# Side-chain requirements for a minibinder against a Vibrio formyltransferase family protein

The site on this Vibrio formyltransferase family protein is built mostly from loops, where charged side chains lie among prolines, aromatic rings and exposed backbone. A binder has to cover the nonpolar patches while leaving the polar groups between them paired or open to water.

Target sequence: MNCNKVIILSGYDYSESFKHLSDFEYSVIIPKNEPLLDEGARERLSSVLGEKLMELNYQDVEQHILAERPDILITFGWRRIVSSNIINSAKYAINVHPAILPEYKGYHPVPHVLINNESHHGVTAHIITDALDAGDIVHIEKFEISKFSTLNEIQTQVNDIMPQFLVKLFDKVFKGDFTLLPNEDSKTKIVAGKRTPEDSEIPLDMPIGQAYDYIRACDEVRFPAFIMIEGKKVILRIEPTLNV

Starting minibinder, 75 residues: MTEEERMLLAMMKALKKNGIMDPEVQSKYDEAMRLLRNGELDDDQFYSFYSFFYDYFEYYFGDDYFDFDDFDLDL

In silico complex, binder last:
Amino acid sequence: MNCNKVIILSGYDYSESFKHLSDFEYSVIIPKNEPLLDEGARERLSSVLGEKLMELNYQDVEQHILAERPDILITFGWRRIVSSNIINSAKYAINVHPAILPEYKGYHPVPHVLINNESHHGVTAHIITDALDAGDIVHIEKFEISKFSTLNEIQTQVNDIMPQFLVKLFDKVFKGDFTLLPNEDSKTKIVAGKRTPEDSEIPLDMPIGQAYDYIRACDEVRFPAFIMIEGKKVILRIEPTLNV
Amino acid sequence: MTEEERMLLAMMKALKKNGIMDPEVQSKYDEAMRLLRNGELDDDQFYSFYSFFYDYFEYYFGDDYFDFDDFDLDL
């Protein structure tokens, strides 16, 4: 299968990953009206992508994609629902999900992976359907995590593997080597729920062993775990040692 | 308002609409809204508020879908 037109829809600064795709023929659309793409992010993306980059307001994207009719559409941090019209305009529409499927569909997968004491995490590229994270798997990369892994460390690991993940995905896409793996709903461990600030509070009566997993599942830099003592927030920190 | 200020306001309104309004966020929201309404938001203040709301918005809604076109950006 020859795939000649590949378009990425990206709502986030993935410039570090795109650096590794310079030898491929593709284009990237970023939204002009996305708050997570500030001026610095746009400058980095423009520097890496050059003529591959196009900026559109979200509301103009559908008409553009319907006119282009790409062979492959890839969503990578895209923050708008992709309509059936867009999906059907491509031979394949693919989403990059920062978790292993079928186990961890939905939002905020890393906190749930840690709370469940998993031994692995990863990144999945899957076919887009009308159901959230439900289409068959195009490519998956897994890495080991441990009882000592934290949310921030796992996010770093995801970022570290993402460039090679995308290179392998693109090799499959441009060679037409699409061996699809089933994404069986019966194997889903969670449909990840949206976390809120209240989810960083650790109940005082939670067993300490369980609390450990909840603490390491928080963003220790920006939104750390805390307890409430006499109406006051007390930050909780853990520091594993190499000697135990 | 500048386009950058519109993006700041969009993040602020999204957080409020979705109930991400602990006391610190509410305090920052009220101060930023006052400065925007008065036209008194200087570059250093803008950066400080943008960075603050960016962290909340990215963390709690980075994986979410939003219809940014529906924001009422009137102050």

All structures and effects of substitutions described here come from computational prediction, not from measurement. Each variant is made from, and compared with, the parent sequence, meaning the best design up to that point. Target residues are labelled as such; all others belong to the binder.

## Helix 3 and the C-terminal loop

Combining asparagine 18 to tyrosine, phenylalanine 57 to aspartate, phenylalanine 61 to tyrosine and aspartate 64 to asparagine gives a far poorer predicted binder. In the parent sequence, Phe57 of helix 3 rests against target Pro35, Leu36 and Arg79. Target Lys194 meets Phe61, forms a salt bridge with loop residue Asp64 and grazes Asn18 of helix 1. The variant cannot be placed reliably on the target, so no individual substitution can be blamed.

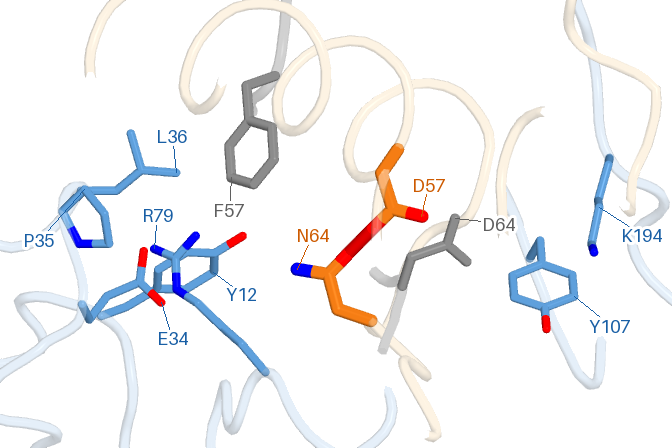
Aspartate 64 to asparagine and phenylalanine 57 to aspartate, with old side chains gray, new ones orange and target residues, including Pro35, Leu36 and Lys194, blue. Here and below, any dashes link polar atoms that lie close in one sampled model; the discussion ignores those that don't recur across predictions.

Changing tyrosine 54 to tryptophan in helix 3 leaves predicted binding about the same, and the parent sequence stands. Both rings lie against target Leu36, but tryptophan trades a hydrogen bond to that residue's backbone for one to target Tyr12 and also reaches target Arg79. The binder shifts, taking Met7 and Met11 off target Pro35, so gains and losses may cancel.

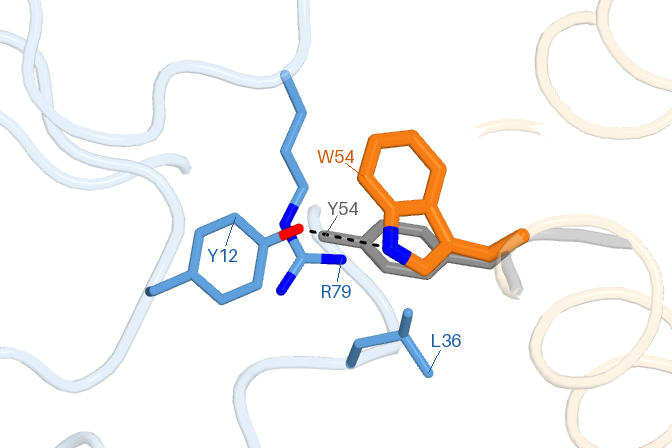
Tyrosine 54 to tryptophan beside target Tyr12, Leu36 and Arg79, with the old binder overlaid on the new pose.

A variant carrying glutamate 58 to glutamine, aspartate 63 to serine, aspartate 64 to glutamate and phenylalanine 68 to leucine is a poorer predicted binder. Positions 58 and 64 lose their salt bridges to target Arg222 and Lys194, and position 63 its hydrogen bond to the backbone of target His108. Position 68 leaves target Glu34, Pro35 and Tyr58 for target Arg80 as the binder moves. These effects cannot be separated.

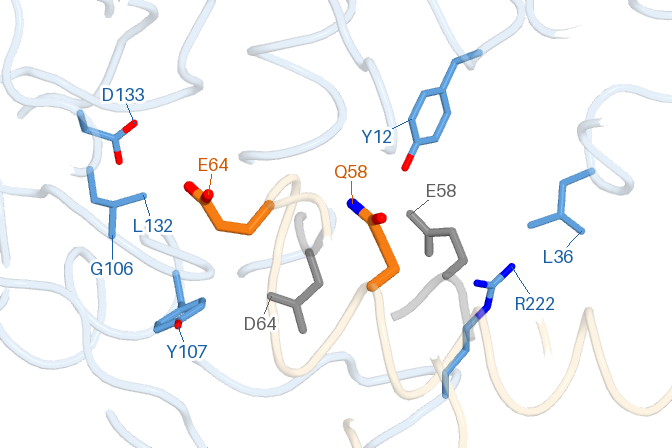
Aspartate 64 to glutamate and glutamate 58 to glutamine, with target Leu36, Tyr107 and Arg222.

With phenylalanine 68 to tyrosine in the C-terminal loop, predicted binding is essentially unchanged, and the substitution is not kept. The ring stays on target Pro35 but leaves target Glu34 and Tyr58, suggesting that those contacts contribute little.

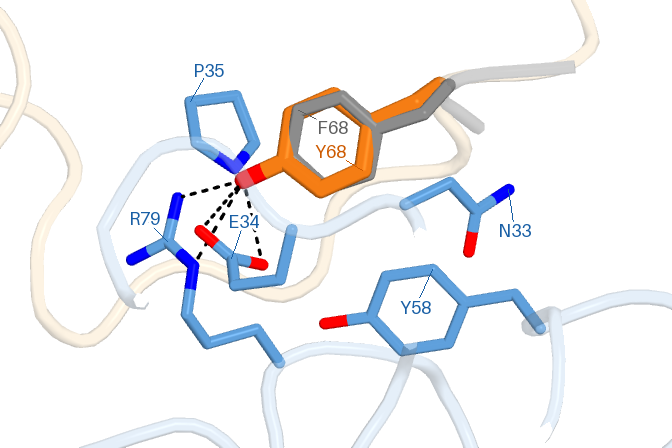
Phenylalanine 68 to tyrosine near target Glu34, Pro35 and Tyr58.

Substituting tyrosine 65 to alanine in the same loop yields a better predicted binder, which becomes the parent sequence. Tyrosine spans target Arg79, Arg80 and Ile81, whereas alanine touches only the isoleucine. The binder resettles: Met7 and Met11 leave target Pro35, while Met7, Phe46 and Tyr47 meet target Tyr58, Pro35 and Leu36, respectively. Removing the bulky ring may let the helices seat more favorably.

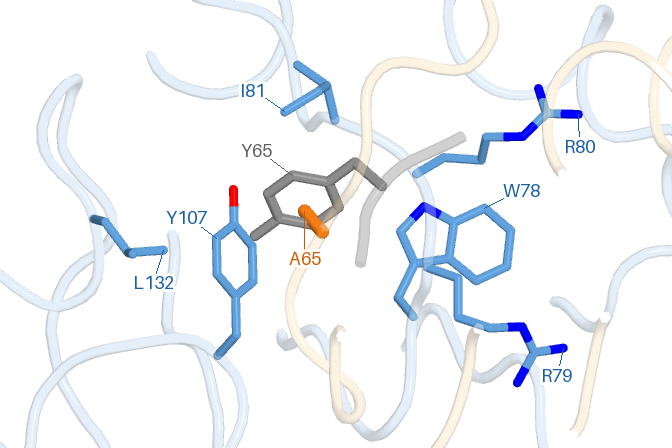
Tyrosine 65 to alanine beside target Arg79, Arg80 and Ile81.

At the end of helix 3, phenylalanine 61 to glutamine makes a poorer predicted binder. The ring lies against target Lys194, while glutamine only brushes target Lys194 and Tyr107, and Phe66 loses its backbone hydrogen bond to target Arg79. A flexible amide may give the adjoining loop less support than a ring does.

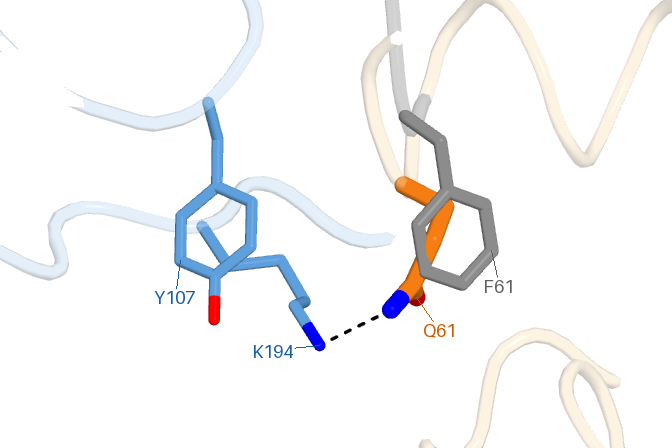
Phenylalanine 61 to glutamine with target Tyr107 and Lys194.

Changing phenylalanine 66 to tryptophan produces a poorer predicted binder. This loop position keeps its backbone pairing with target Arg79 and extends it to target Ile81, while Tyr47 comes off target Leu36. The contacts do not clearly explain the decline.

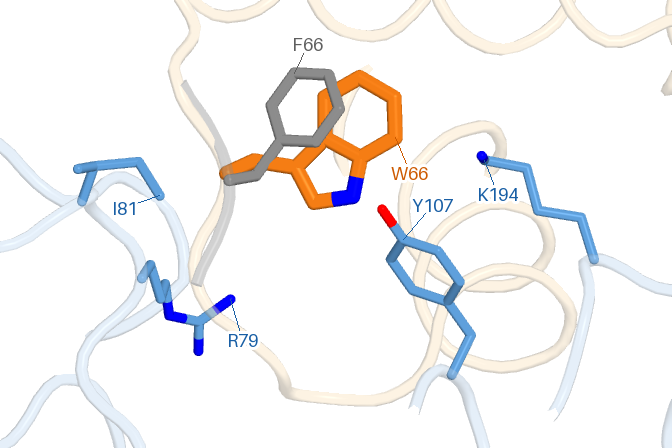
Phenylalanine 66 to tryptophan near target Arg79 and Ile81.

The substitution aspartate 64 to glutamine gives a better predicted binder and is carried forward. In the parent sequence, Asp64 now sits on target Tyr107, close to the negative charge of target Asp133. Neutral glutamine keeps the ring contact and adds target Gly106 and Leu132, while neighboring Asp63 gains a hydrogen bond to target His97. Relief of charge repulsion probably helps the loop fit here.

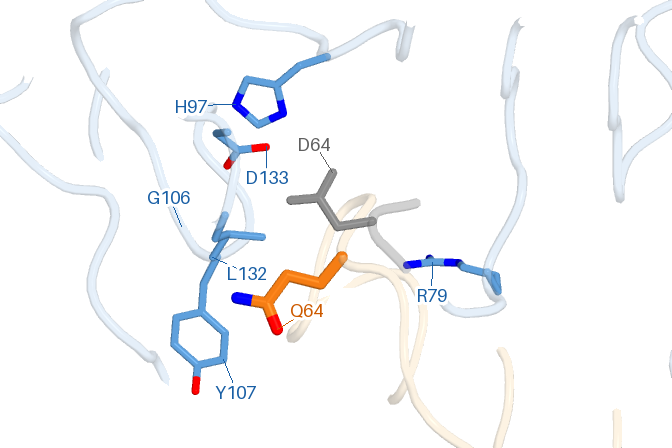
Aspartate 64 to glutamine among target Gly106, Tyr107, Leu132 and Asp133.

## The surface around target Phe223, and the binder's N-terminus

In helix 3, tyrosine 60 to phenylalanine gives a comparable predicted binder, so the parent sequence is retained. Either ring covers target Arg195, Thr196, Pro197 and Phe223, which suggests that the hydroxyl is dispensable.

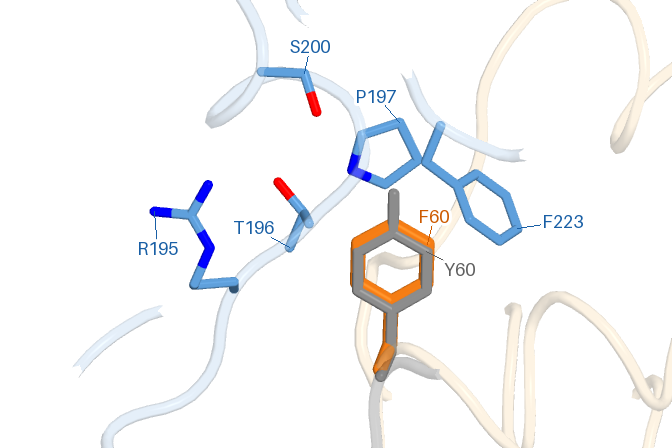
Tyrosine 60 to phenylalanine with target Arg195, Thr196, Pro197 and Phe223.

One residue earlier, tyrosine 59 to glutamate results in a far poorer predicted binder. Tyrosine nestles among target His108, Leu151, Asp219 and Phe223, with its backbone hydrogen-bonded to the histidine. Glutamate keeps only the packing against target Phe223, and although it forms a salt bridge with target Arg195, it brings negative charge near target Asp219. Lost packing and repulsion may both contribute.

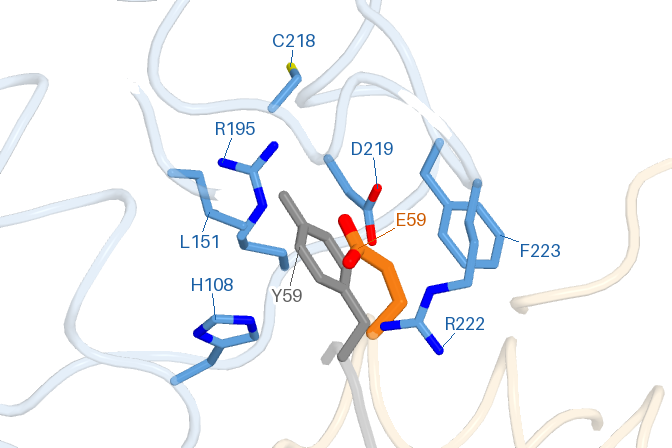
Tyrosine 59 to glutamate among target His108, Leu151, Arg195, Asp219 and Phe223.

Near the start of helix 1, glutamate 3 to arginine makes a much poorer predicted binder. Glutamate only skims target Asn33 and Gln59, whereas arginine forms salt bridges with target Glu39 and Glu55 and lies against the like-charged target Arg42. The binder shifts, separating Met7 from target Tyr58 and Phe46 from target Pro35. The new charge pairs may draw it into a less favorable position overall.

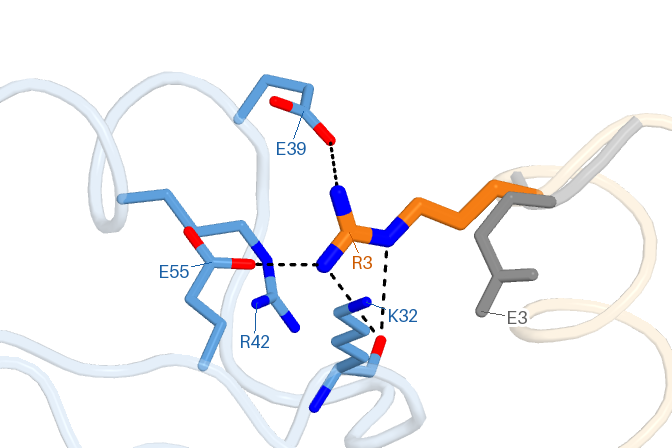
Glutamate 3 to arginine near target Glu39, Arg42 and Glu55, with the old binder overlaid on the new pose.

The variant with tyrosine 59 to glutamine is a far poorer predicted binder. Glutamine still touches target Phe223 but gives up target His108, Leu151 and Asp219, and Tyr60 loses its own contact with target Phe223. Since a neutral replacement also fares badly, loss of the tyrosine's packing is a likelier common cause than charge.

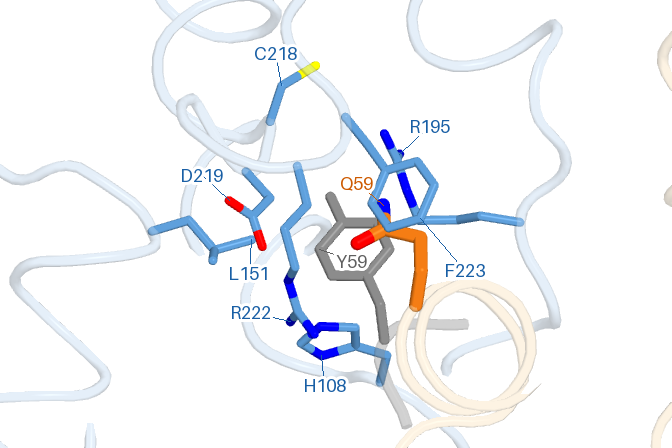
Tyrosine 59 to glutamine among target His108, Leu151, Asp219 and Phe223.

## Contacts along the target's Arg79 and His108 loops

Substituting phenylalanine 66 to alanine leads to a poorer predicted binder. Backbone pairing with target Arg79 survives, but that with target Ile81 is lost, as is the hydrogen bond from Tyr50 to target Glu34. Given the tryptophan result, side-chain size may influence how this loop sits, with neither extreme suiting it.

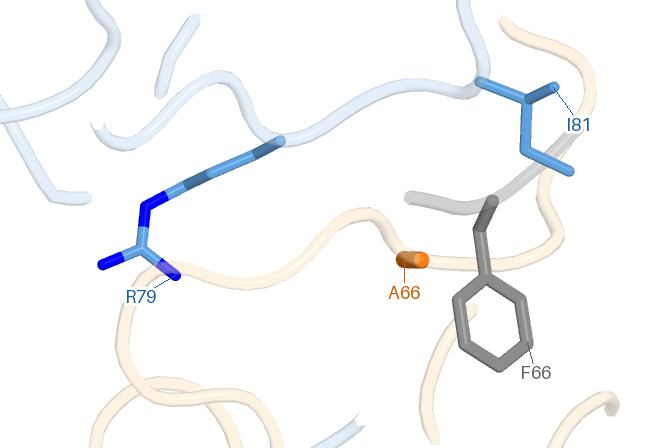
Phenylalanine 66 to alanine beside target Arg79 and Ile81.

Together, serine 51 to leucine, phenylalanine 57 to tryptophan, tyrosine 60 to phenylalanine and phenylalanine 66 to isoleucine give a better predicted binder, and all four enter the parent sequence. Position 51 remains at the fringe of target Leu36, and position 57 leaves target Arg79 without finding a lasting partner. Phe60 keeps its packing and gains a backbone hydrogen bond with target His108, while Ile66 preserves the pairing with target Arg79 and Ile81. Elsewhere, Glu3 gains a salt bridge with target Arg80. No single substitution can be credited, and the one at position 60 makes little difference when tried alone.

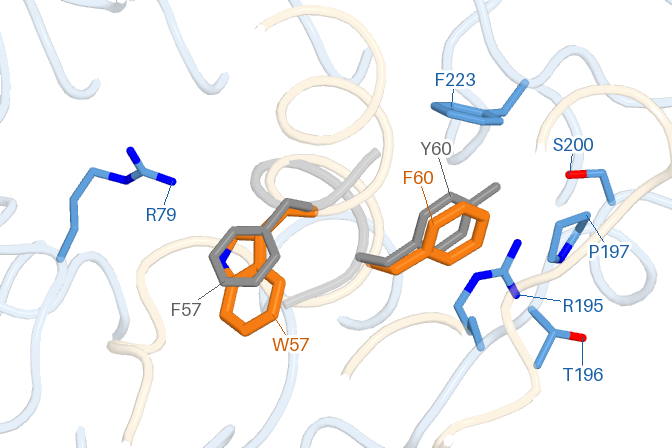
Tyrosine 60 to phenylalanine and phenylalanine 57 to tryptophan, with target Arg79, Arg195, Pro197 and Phe223.

Changing phenylalanine 60 to leucine gives a far poorer predicted binder. Leucine contacts only target Lys194, abandoning target Arg195, Thr196, Pro197 and Phe223 along with the backbone bond to target His108. As tyrosine and phenylalanine both serve here, this surface appears to need a broad ring, for which a smaller nonpolar group is no substitute.

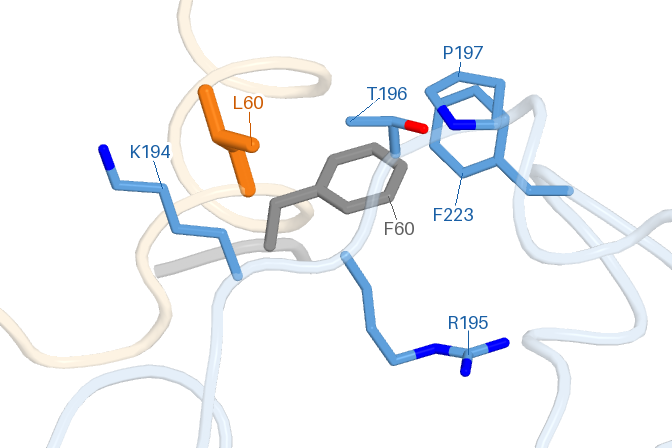
Phenylalanine 60 to leucine with target Lys194, Arg195, Pro197 and Phe223.

In helix 1, methionine 11 to alanine yields a poorer predicted binder. Methionine makes only glancing contact with target Arg79, and alanine has no consistent partner. However, Met7 also comes away from target Arg79 and Arg80, and Asn18 loses its hydrogen bond to target Tyr107, so Met11 may help to position its helix.

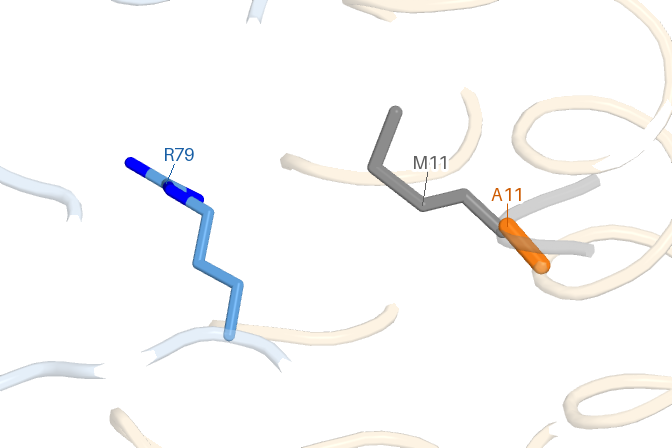
Methionine 11 to alanine near target Arg79.

The substitution glutamate 58 to serine in helix 3 leaves predicted binding much as it is and is not adopted. In this parent sequence, glutamate merely grazes target His108. Serine forms a hydrogen bond to target Arg222, with no evident net benefit.

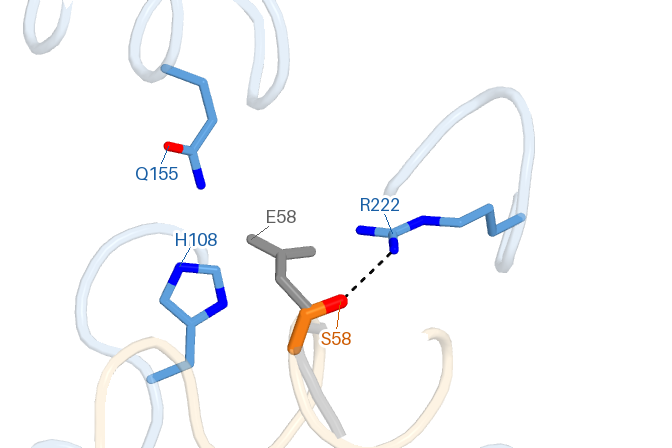
Glutamate 58 to serine with target His108, Gln155 and Arg222.

Combining glutamate 58 to glutamine, tyrosine 59 to methionine, phenylalanine 61 to asparagine and phenylalanine 68 to valine produces a far poorer predicted binder. Gln58 gains hydrogen bonds to target His108 and Arg222, Asn61 gains one to target Lys194, and Val68 stays on target Arg80. Met59, however, moves toward target Arg195, Thr196 and Pro197. It gives up tyrosine's packing against target Pro111, Leu151, Cys218 and Asp219, and its hydrogen bonds to target His108 and Ala217. This fits the other results at position 59, although the variant does not isolate that substitution.

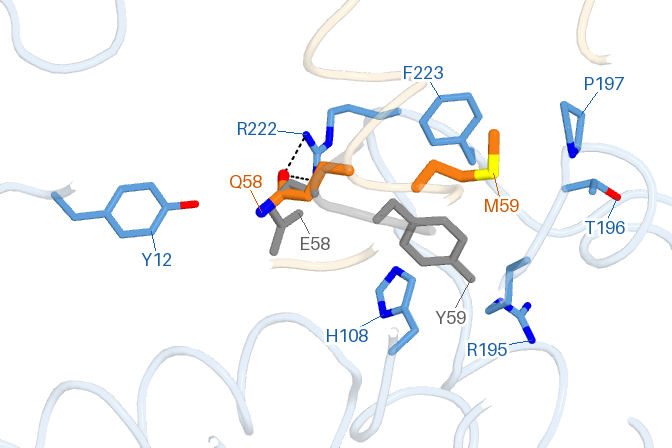
Tyrosine 59 to methionine and glutamate 58 to glutamine, with target His108, Pro197, Arg222 and Phe223.

## The whole interface

The best design carries Leu51, Trp57, Phe60, Gln64, Ala65 and Ile66. It is a far better predicted binder than the starting design, and its interface is modelled with confidence.

Final sequence: MTEEERMLLAMMKALKKNGIMDPEVQSKYDEAMRLLRNGELDDDQFYSFYLFFYDYWEYFFGDQAIDFDDFDLDL

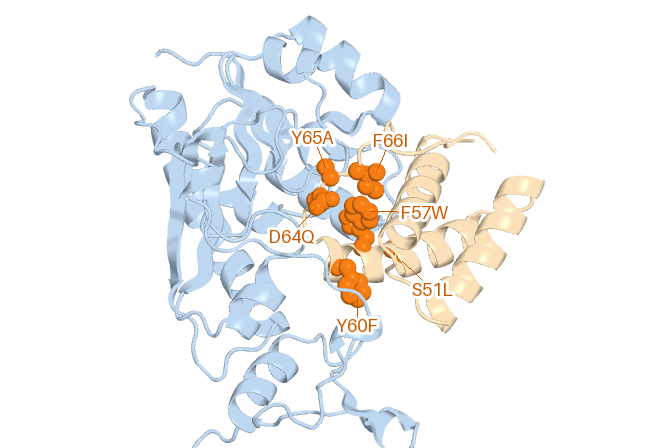
The final complex, with the target pale blue, the binder pale orange and side chains that differ from the start shown as orange spheres.

The predictions most strongly favor adjacent aromatic residues near the end of helix 3: tyrosine at 59, reaching target Leu151, Asp219 and Phe223, and phenylalanine or tyrosine at 60, covering target Arg195 to Pro197. Phe61 and Met11 are preferred to the replacements tried alone, despite their limited contacts. Tyr50, Tyr54 and Asp55 extend the modelled interface to target Glu34, Tyr12 and Arg222, respectively, although positions 50 and 55 are untested.

In the C-terminal loop, the predictions favor neutral glutamine at 64, a small side chain at 65, and phenylalanine or isoleucine at 66, whose backbone pairs with target Arg79 and Ile81. Positions 54, 58 and 68 tolerate the single substitutions tried. The predictions argue against removing the ring at 59 or 60, placing alanine or tryptophan at 66, leaving an acidic residue beside target Asp133, or introducing arginine at 3, even though it makes new salt bridges.